# An antibody Fv against the RNA-binding protein Hfq

## The starting interface

The target was bacterial Hfq, and the binder was an antibody Fv. All structures and binding changes here come from a computational model's assessment of predicted interfaces, and none was measured.

Target sequence: MTNKINLQDAFLEALKKAKAAVNIYLLNGVKLQGIVKDYDNFTVLLKSQEKEQLIYKHAISTIQEGEKE

Starting design: VH: QVQLQQSGPEVVKPGASVKMSCKASGYTFTDYVMHWVRQKPGQGLDWIGYIEINLLVTDYDEKFKGKATLTSDTSTSTAYMELSSLRSEDTAVYYCARGAYRTGNPLRMDYWGQGTLVTVSS VL: DIVMTQSPDSLAVSLGERVTMNCKSSQSVFYPIRNRDVLAWYQQKPGQSPKLLIYWGSTRASGVPDRFSGSGSGTDFTLTISSVQAEDVAVYYCQQRLDTLTFGGGTKLEIK

Modelled complex:
Amino acid sequence: MTNKINLQDAFLEALKKAKAAVNIYLLNGVKLQGIVKDYDNFTVLLKSQEKEQLIYKHAISTIQEGEKE
Amino acid sequence: QVQLQQSGPEVVKPGASVKMSCKASGYTFTDYVMHWVRQKPGQGLDWIGYIEINLLVTDYDEKFKGKATLTSDTSTSTAYMELSSLRSEDTAVYYCARGAYRTGNPLRMDYWGQGTLVTVSS
Amino acid sequence: DIVMTQSPDSLAVSLGERVTMNCKSSQSVFYPIRNRDVLAWYQQKPGQSPKLLIYWGSTRASGVPDRFSGSGSGTDFTLTISSVQAEDVAVYYCQQRLDTLTFGGGTKLEIK
């Protein structure tokens, strides 16, 4: 068995499959919103406003599902 | 009170396009997703796609890609669906339904429009 | 895609009877981020739009009578009506949204 739990991969894969709106907070305080289109070991591809942004994981502080109260 | 008011029935010929509307009221339009669902006569529910109105992101079931186009107008709180290259098998009631955004998965459809009947007669 | 299979296709019961209907998914609909199943049930009465009854597998939507309950997990789900009333004549659909969005084929409930 080679399937060890990787929390980052499990979290990103669930968001990608659900096409859930997410908030991504960068280390510099910038907040980005969008849909996780894809990801790899180093990056997250975020889609918003008809544009795709490639975000390097090392610049990310937090990823959370977007929701409003 | 949440309401989704859809445009009236359409009768069209094969090959035509139609654009139908879904006017939302009673809630903040940009806080929610709008789904579209097809129901052919005597048949079940068939998901077409959705538009995330704040992010302007759309997604479609594979069989509706190139067939359906989802847009919105936030100034009128109205979602639109355009269906192209209509055929007789596209005769159906088309619903809009609000997706509940708050739960982090905006996919349960808590309020539905009354439906727009599209009849494609050859 | 996740295929949703409902059974039975239809049933007819007497007023006041307990009814169960089933929904089976081809793979798990568990959403780990929310620790819940992304499974909803809808009621569609004749000539009307669908109405949400149950979400997250077992959470009753606002205004839905207590006689409706949802249960199950993973791939096997059940909608139960504890005491069927005349206004419950409808087709009931299950729906998942873990991967794309699919509805079951529906279960038609009739009163004898």

Numbering is sequential along each chain. Binder residues are marked VH or VL, and unmarked residues belong to Hfq.

At the start, VL Y31, VL P32 and VL I33 of CDR-L1 lay against a helix bearing F11, A14, L15 and A18, while VL R34 formed a salt bridge with E65. In CDR-H2, VH L55 and VH V57 covered strand residues Q33, G34, I35 and K47, and VH D59 paired with K19. Near the target's C-terminus, VH Y101 touched E67 and VH D31 paired with K68.

## CDR-H2 on the strand, CDR-L1 on the helix

VH L55D reduced predicted binding. The leucine had rested on Q33, G34 and I35, with a backbone hydrogen bond to Q49. Burying a carboxylate on this uncharged patch was probably costly, but the mutant had no reliable pose, leaving that explanation uncertain. The starting design remained the running best.

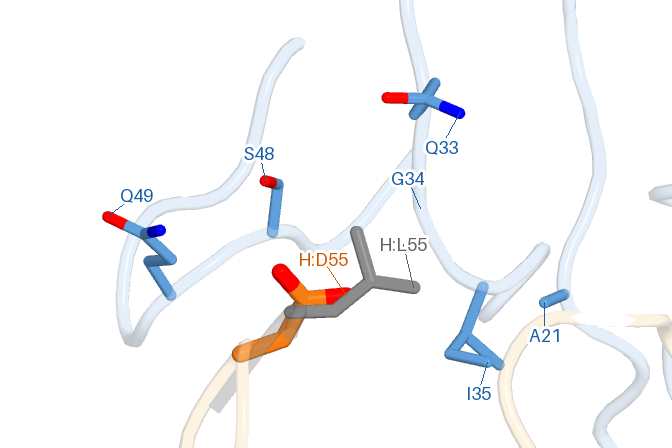
VH L55D near Q33, G34, I35 and Q49, with the old side chain gray, the new one orange and target residues blue. Here and below, any dashes link polar atoms that lie close in one sampled model; only those that persist from model to model count as bonds in the text.

With VL P32I, predicted binding improved. Proline had touched A14, whereas isoleucine reached A10 and F11, plausibly covering more of the helix's nonpolar face. Elsewhere, VH Y50 met K19, VL D99 met K17, and VL R97 hydrogen-bonded to the A18 backbone. This mutant became the running best.

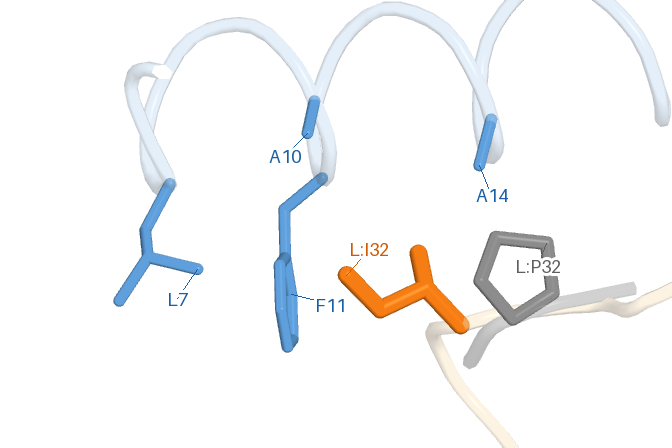
VL P32I beside A10, F11 and A14.

## CDR-H3 and the neighboring loops

VH R102I left predicted binding unchanged. The arginine had only grazed E67, and isoleucine leaned on K68 instead. Trading charge for a nonpolar contact seemed to matter little at this loop, and the edit was dropped.

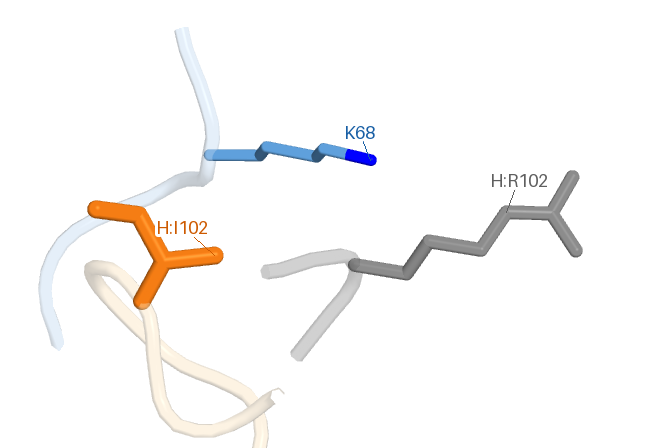
VH R102I near K68, with the old binder overlaid on the new pose.

Predicted binding was also unchanged for VH L56F + VH N105Q + VL T100S. Phenylalanine added E50 to the leucine's contact with Q49, but glutamine lost the asparagine's hydrogen bond to E65, and a salt bridge between VL R34 and E67 disappeared. VL position 100 still brushed K17. Gains and losses may have cancelled, and none of the edits was kept.

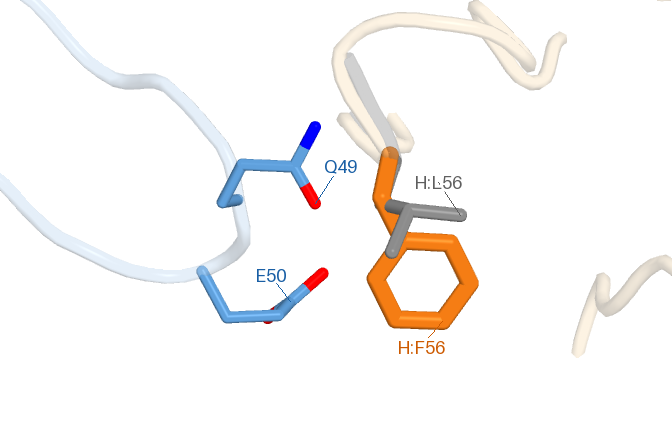
VH L56F next to Q49 and E50.

VH L56R + VH V57A + VL L98V was predicted to improve binding and became the running best. Arginine only skimmed Q49 and E50, while alanine kept I35 and released K47. VL V98 made a backbone hydrogen bond to A18, which the leucine had hardly reached. VH Y50 moved from K19 to I35 and VH W47 met K19, although VH N54 lost its bond to Q49 and VH L55 left I35. Smaller side chains may have let the loops settle differently, but no edit was tested alone.

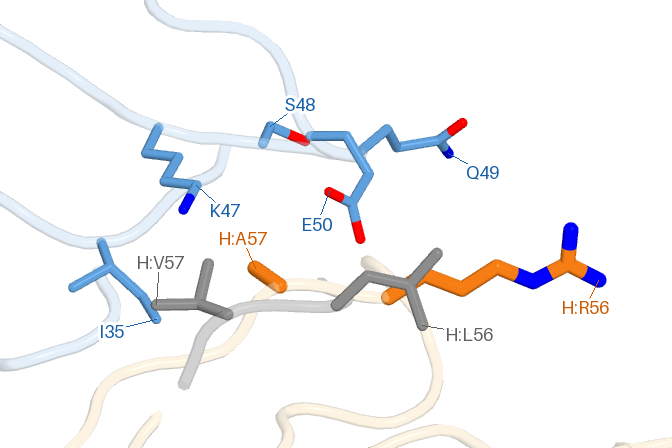
VH V57A + VH L56R with I35, K47, Q49 and E50.

## VH position 55 and CDR-L3

The mutant VH L55I + VH N105S improved predicted binding and was carried forward. The leucine had by then been packing only against Q33. Isoleucine added G34 and a backbone hydrogen bond to Q49, suggesting a closer fit to the strand. Neither residue at VH position 105 held a steady contact, and VL V98 lost its bond to A18.

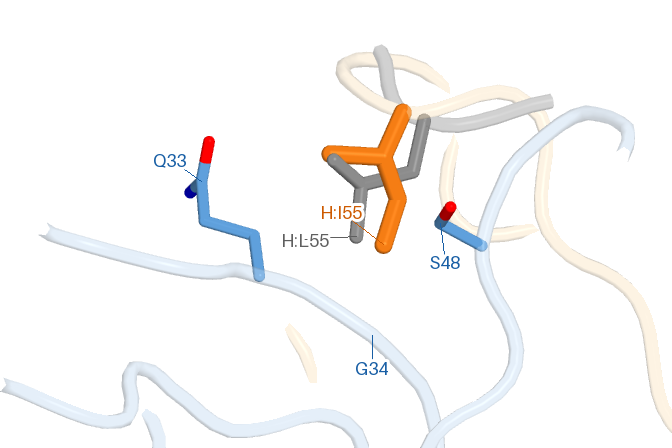
VH L55I against Q33 and G34.

For VH I55L + VL T100S, predicted binding held level, and the running best stood. Leucine covered Q33 and G34 without the Q49 bond, and serine preserved the threonine's backbone hydrogen bond to K17. Either aliphatic residue apparently suited the strand, so the preceding gain could not be assigned to isoleucine alone.

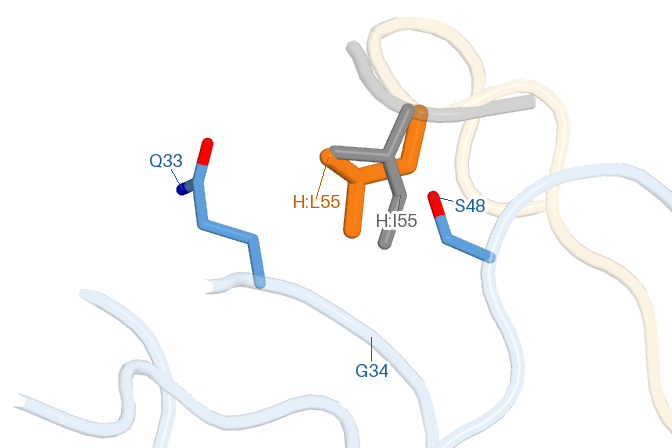
VH I55L alongside Q33 and G34.

VL T100G on its own made no appreciable difference to predicted binding and was set aside. Glycine retained the bond to K17, as a main-chain contact would allow, and VL V98 regained its bond to A18. The threonine side chain appeared dispensable.

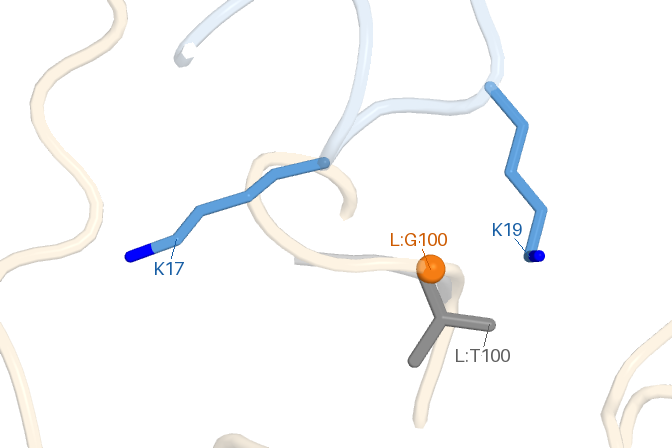
VL T100G near K17 and K19.

## Around K19, I35 and the C-terminal loop

VH A57V + VH P106Y + VL V98L sharply reduced predicted binding and was discarded. Valine added S48 to the I35 contact, tyrosine grazed E67 where proline had grazed E65, and leucine made a backbone bond to A18. VH T58 also bonded to K47. However, VH W47 left K19, VH Y50 left I35, and VH I55 lost its Q49 bond. The extra bulk may have displaced these neighbors.

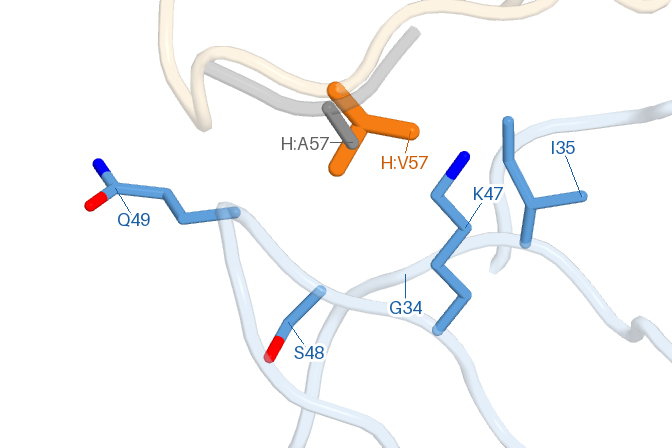
VH A57V among I35, K47 and S48.

Predicted binding was unchanged by VL W56N in CDR-L2. Neither residue touched Hfq consistently, which probably explained the tolerance. A new contact between VL T100 and K19 brought no evident benefit, and tryptophan stayed.

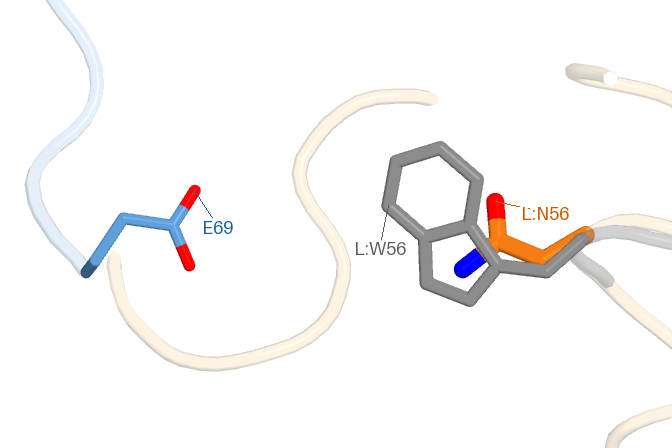
VL W56N with E69.

VH I55F + VH A57V + VL V98L was predicted to impair binding severely. Phenylalanine extended the strand contacts to I35 and S48, valine reached K47, and leucine remained loosely placed by K17 and A18. The pose shifted, pairing VH R56 with E50 and bringing VH Y101 onto A21. VH W47 and VH Y50 again lost K19 and I35, respectively, and the salt bridge from VH D59 to K37 broke. The new contacts apparently could not replace these, and the running best was retained.

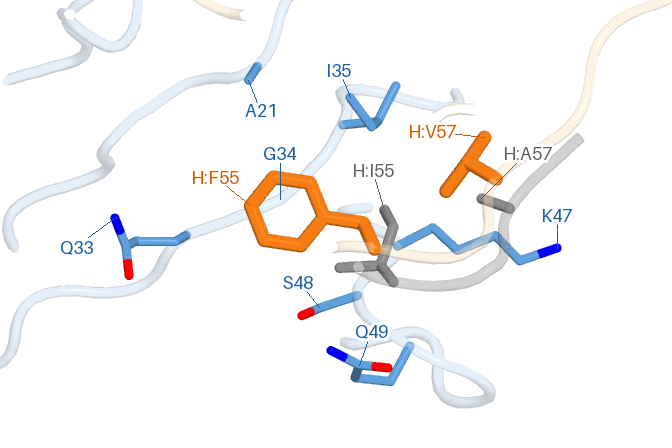
VH I55F + VH A57V near Q33, G34, I35 and K47, with the old binder overlaid on the new pose.

With VH P106I + VL T100V, predicted binding fell steeply, and neither edit was kept. Isoleucine packed against A20 where proline had skimmed E65, and valine lost the backbone bond to K17. Also gone were the contacts of VH W47 with K19, VH I55 with Q49 and VH D59 with K37. Proline may have held CDR-H3 in a useful shape, though the valine could also have been responsible.

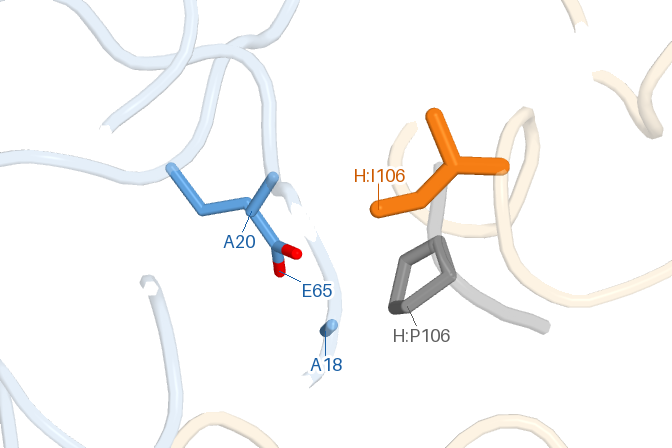
VH P106I near A18, A20 and E65.

## The helix face and E65

VH T103N + VL I33V had little effect on predicted binding and was not adopted. Asparagine rested on E67, where threonine had brushed A21 and G66. The shorter valine gave up A14 but kept F11, L15 and E65, apparently enough coverage of the helix. VH T58 and VL T100 gained contacts with K47 and K19, while the bond from VH I55 to Q49 lapsed.

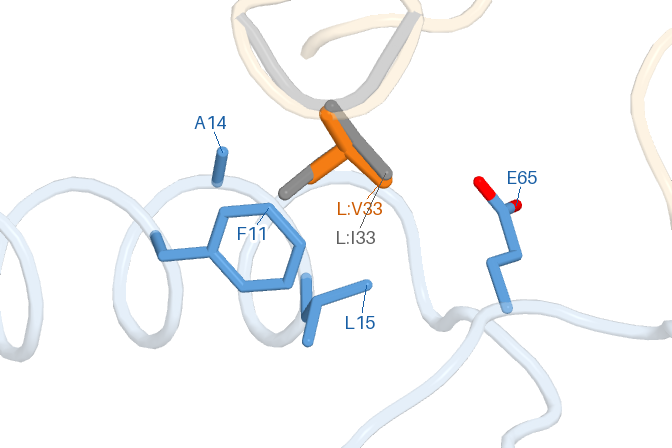
VL I33V against F11, A14, L15 and E65.

A large reduction in predicted binding followed VL Y31R. Tyrosine had laid its ring on A14 and A18 while hydrogen-bonding to E65. Arginine could in principle pair with E65, but was probably a poor cover for the alanines. No dependable pose emerged to support that reading, and tyrosine was retained.

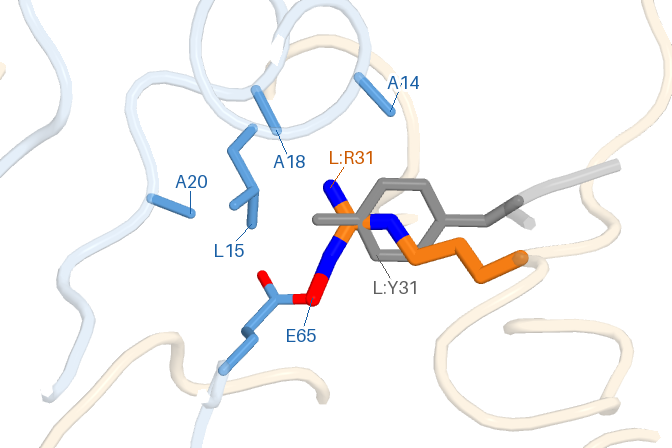
VL Y31R by A14, A18 and E65.

## The lysine patch and the CDR3 loops

VH Y50N + VH R56L + VH D59L greatly reduced predicted binding and was rejected. Tyrosine had packed against K19 and I35 and hydrogen-bonded to the K19 and A21 backbones, whereas asparagine made no lasting contact. VH L59 still touched K19 but could not replace the aspartate's salt bridges to K19 and K37. VH position 56 lost Q49, and the contacts of VH W47 with K19 and VH I55 with Q49 went too. Removing both the ring and the charge likely dismantled the site around K19.

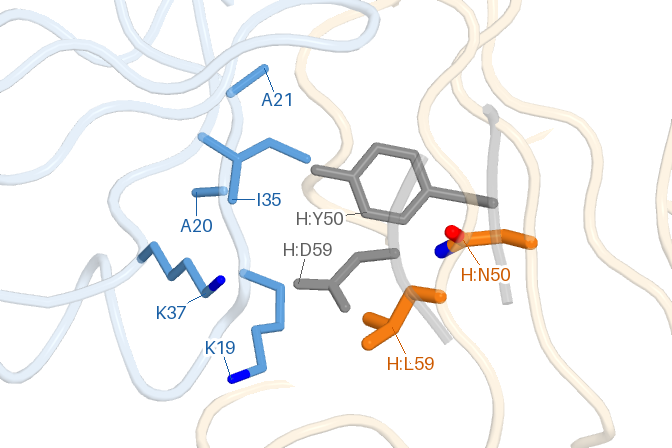
VH D59L + VH Y50N around K19, A21, I35 and K37.

Predicted binding improved with VH Y101E + VL R97G + VL T100G, which became the running best. Glutamate gave up the tyrosine's contacts with K68 and E69, VL G97 lost the arginine's hydrogen bond to A18, and VL G100 kept the K17 bond. VH I55 lost its Q49 bond, but new backbone bonds joined VH R102 to K68 and VH G104 to A21 and G66. Removing bulky side chains may have let CDR-H3 lie closer. Since VL T100G had been neutral alone, the gain probably required at least one of the other edits.

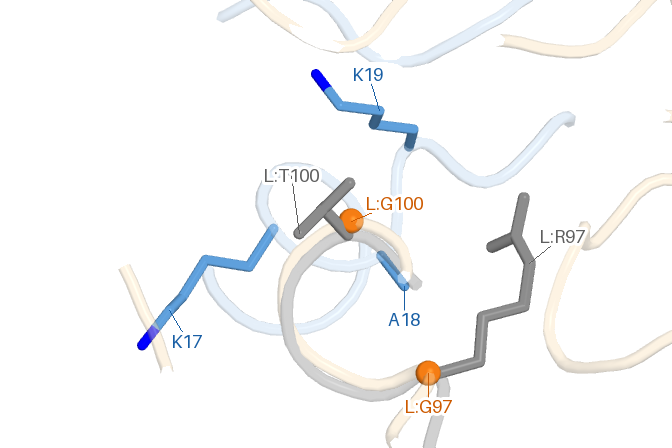
VL T100G + VL R97G beside K17, A18 and K19.

VH Y50H + VH I55W + VH P106V was predicted to impair binding strongly and was dropped. Tryptophan added contact with A21 and hydrogen bonds to Q33 and Q49. Histidine, however, lost the tyrosine's bond to the K19 backbone and only grazed I35, and valine loosened the proline's contact with K19. VH E52 left A21, and VH S105 lost a bond to E65. A weaker hold around K19 was a plausible cause.

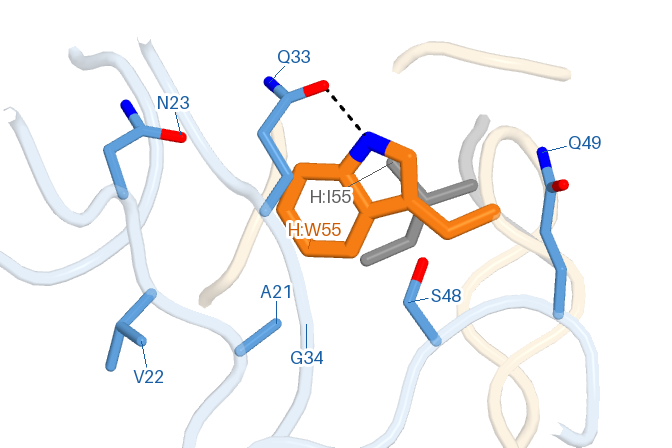
VH I55W near A21, Q33, G34 and Q49.

VH T103S + VL V98L reduced predicted binding, leaving the running best in place. Serine made a backbone bond to K68, where threonine had only brushed G66 and E67, and leucine kept the valine's bond to A18. VH E52 and VH G104 both lost A21, which may have accounted for the decline. The contacts did not show which edit caused it.

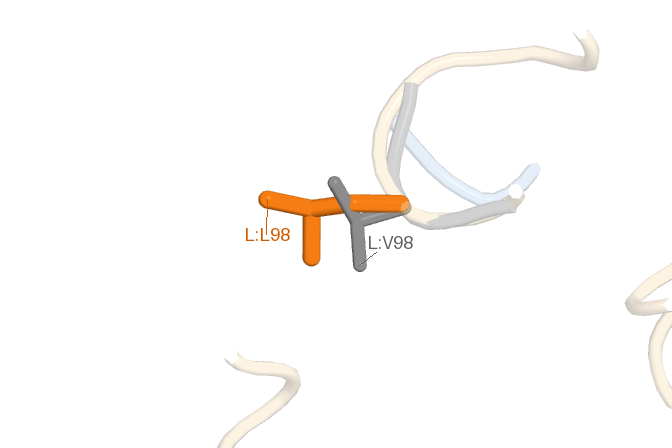
VL V98L, with no target residue close enough to be drawn.

## The assembled interface

The best design carried VH L55I + VH L56R + VH V57A + VH Y101E + VH N105S and VL P32I + VL R97G + VL L98V + VL T100G. Its interface was confidently modelled, and its predicted binding was much improved over the start.

Final design: VH: QVQLQQSGPEVVKPGASVKMSCKASGYTFTDYVMHWVRQKPGQGLDWIGYIEINIRATDYDEKFKGKATLTSDTSTSTAYMELSSLRSEDTAVYYCARGAERTGSPLRMDYWGQGTLVTVSS VL: DIVMTQSPDSLAVSLGERVTMNCKSSQSVFYIIRNRDVLAWYQQKPGQSPKLLIYWGSTRASGVPDRFSGSGSGTDFTLTISSVQAEDVAVYYCQQGVDGLTFGGGTKLEIK

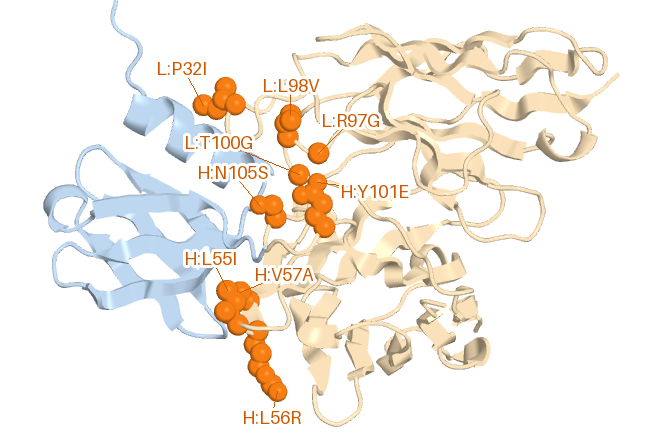
The whole final complex, with Hfq pale blue, the binder pale orange and side chains that differ from the start as orange spheres.

On the helix, the predictions favored tyrosine at VL 31, bridging the alanines and E65, and branched nonpolar residues at VL 32 and 33, with VL R34 paired to E65. Around K19, they favored keeping VH W47, VH Y50 and an acidic VH D59 that also reached K37. The strand suited isoleucine or leucine at VH 55 and a small residue at VH 57. Both CDR3 loops bound largely through backbone hydrogen bonds, with glycine at VH 104 and VL 100 and valine at VL 98.

The predictions argued against aspartate at VH 55 and arginine at VL 31. With less certainty, because these edits came only in combinations, they also disfavored aromatics at VH 55, enlarging VH A57 or VL V98, and replacing VH Y50 or VH P106. Extra contacts tended to bring no predicted benefit when they came at the expense of the hold on K19, A21 and I35.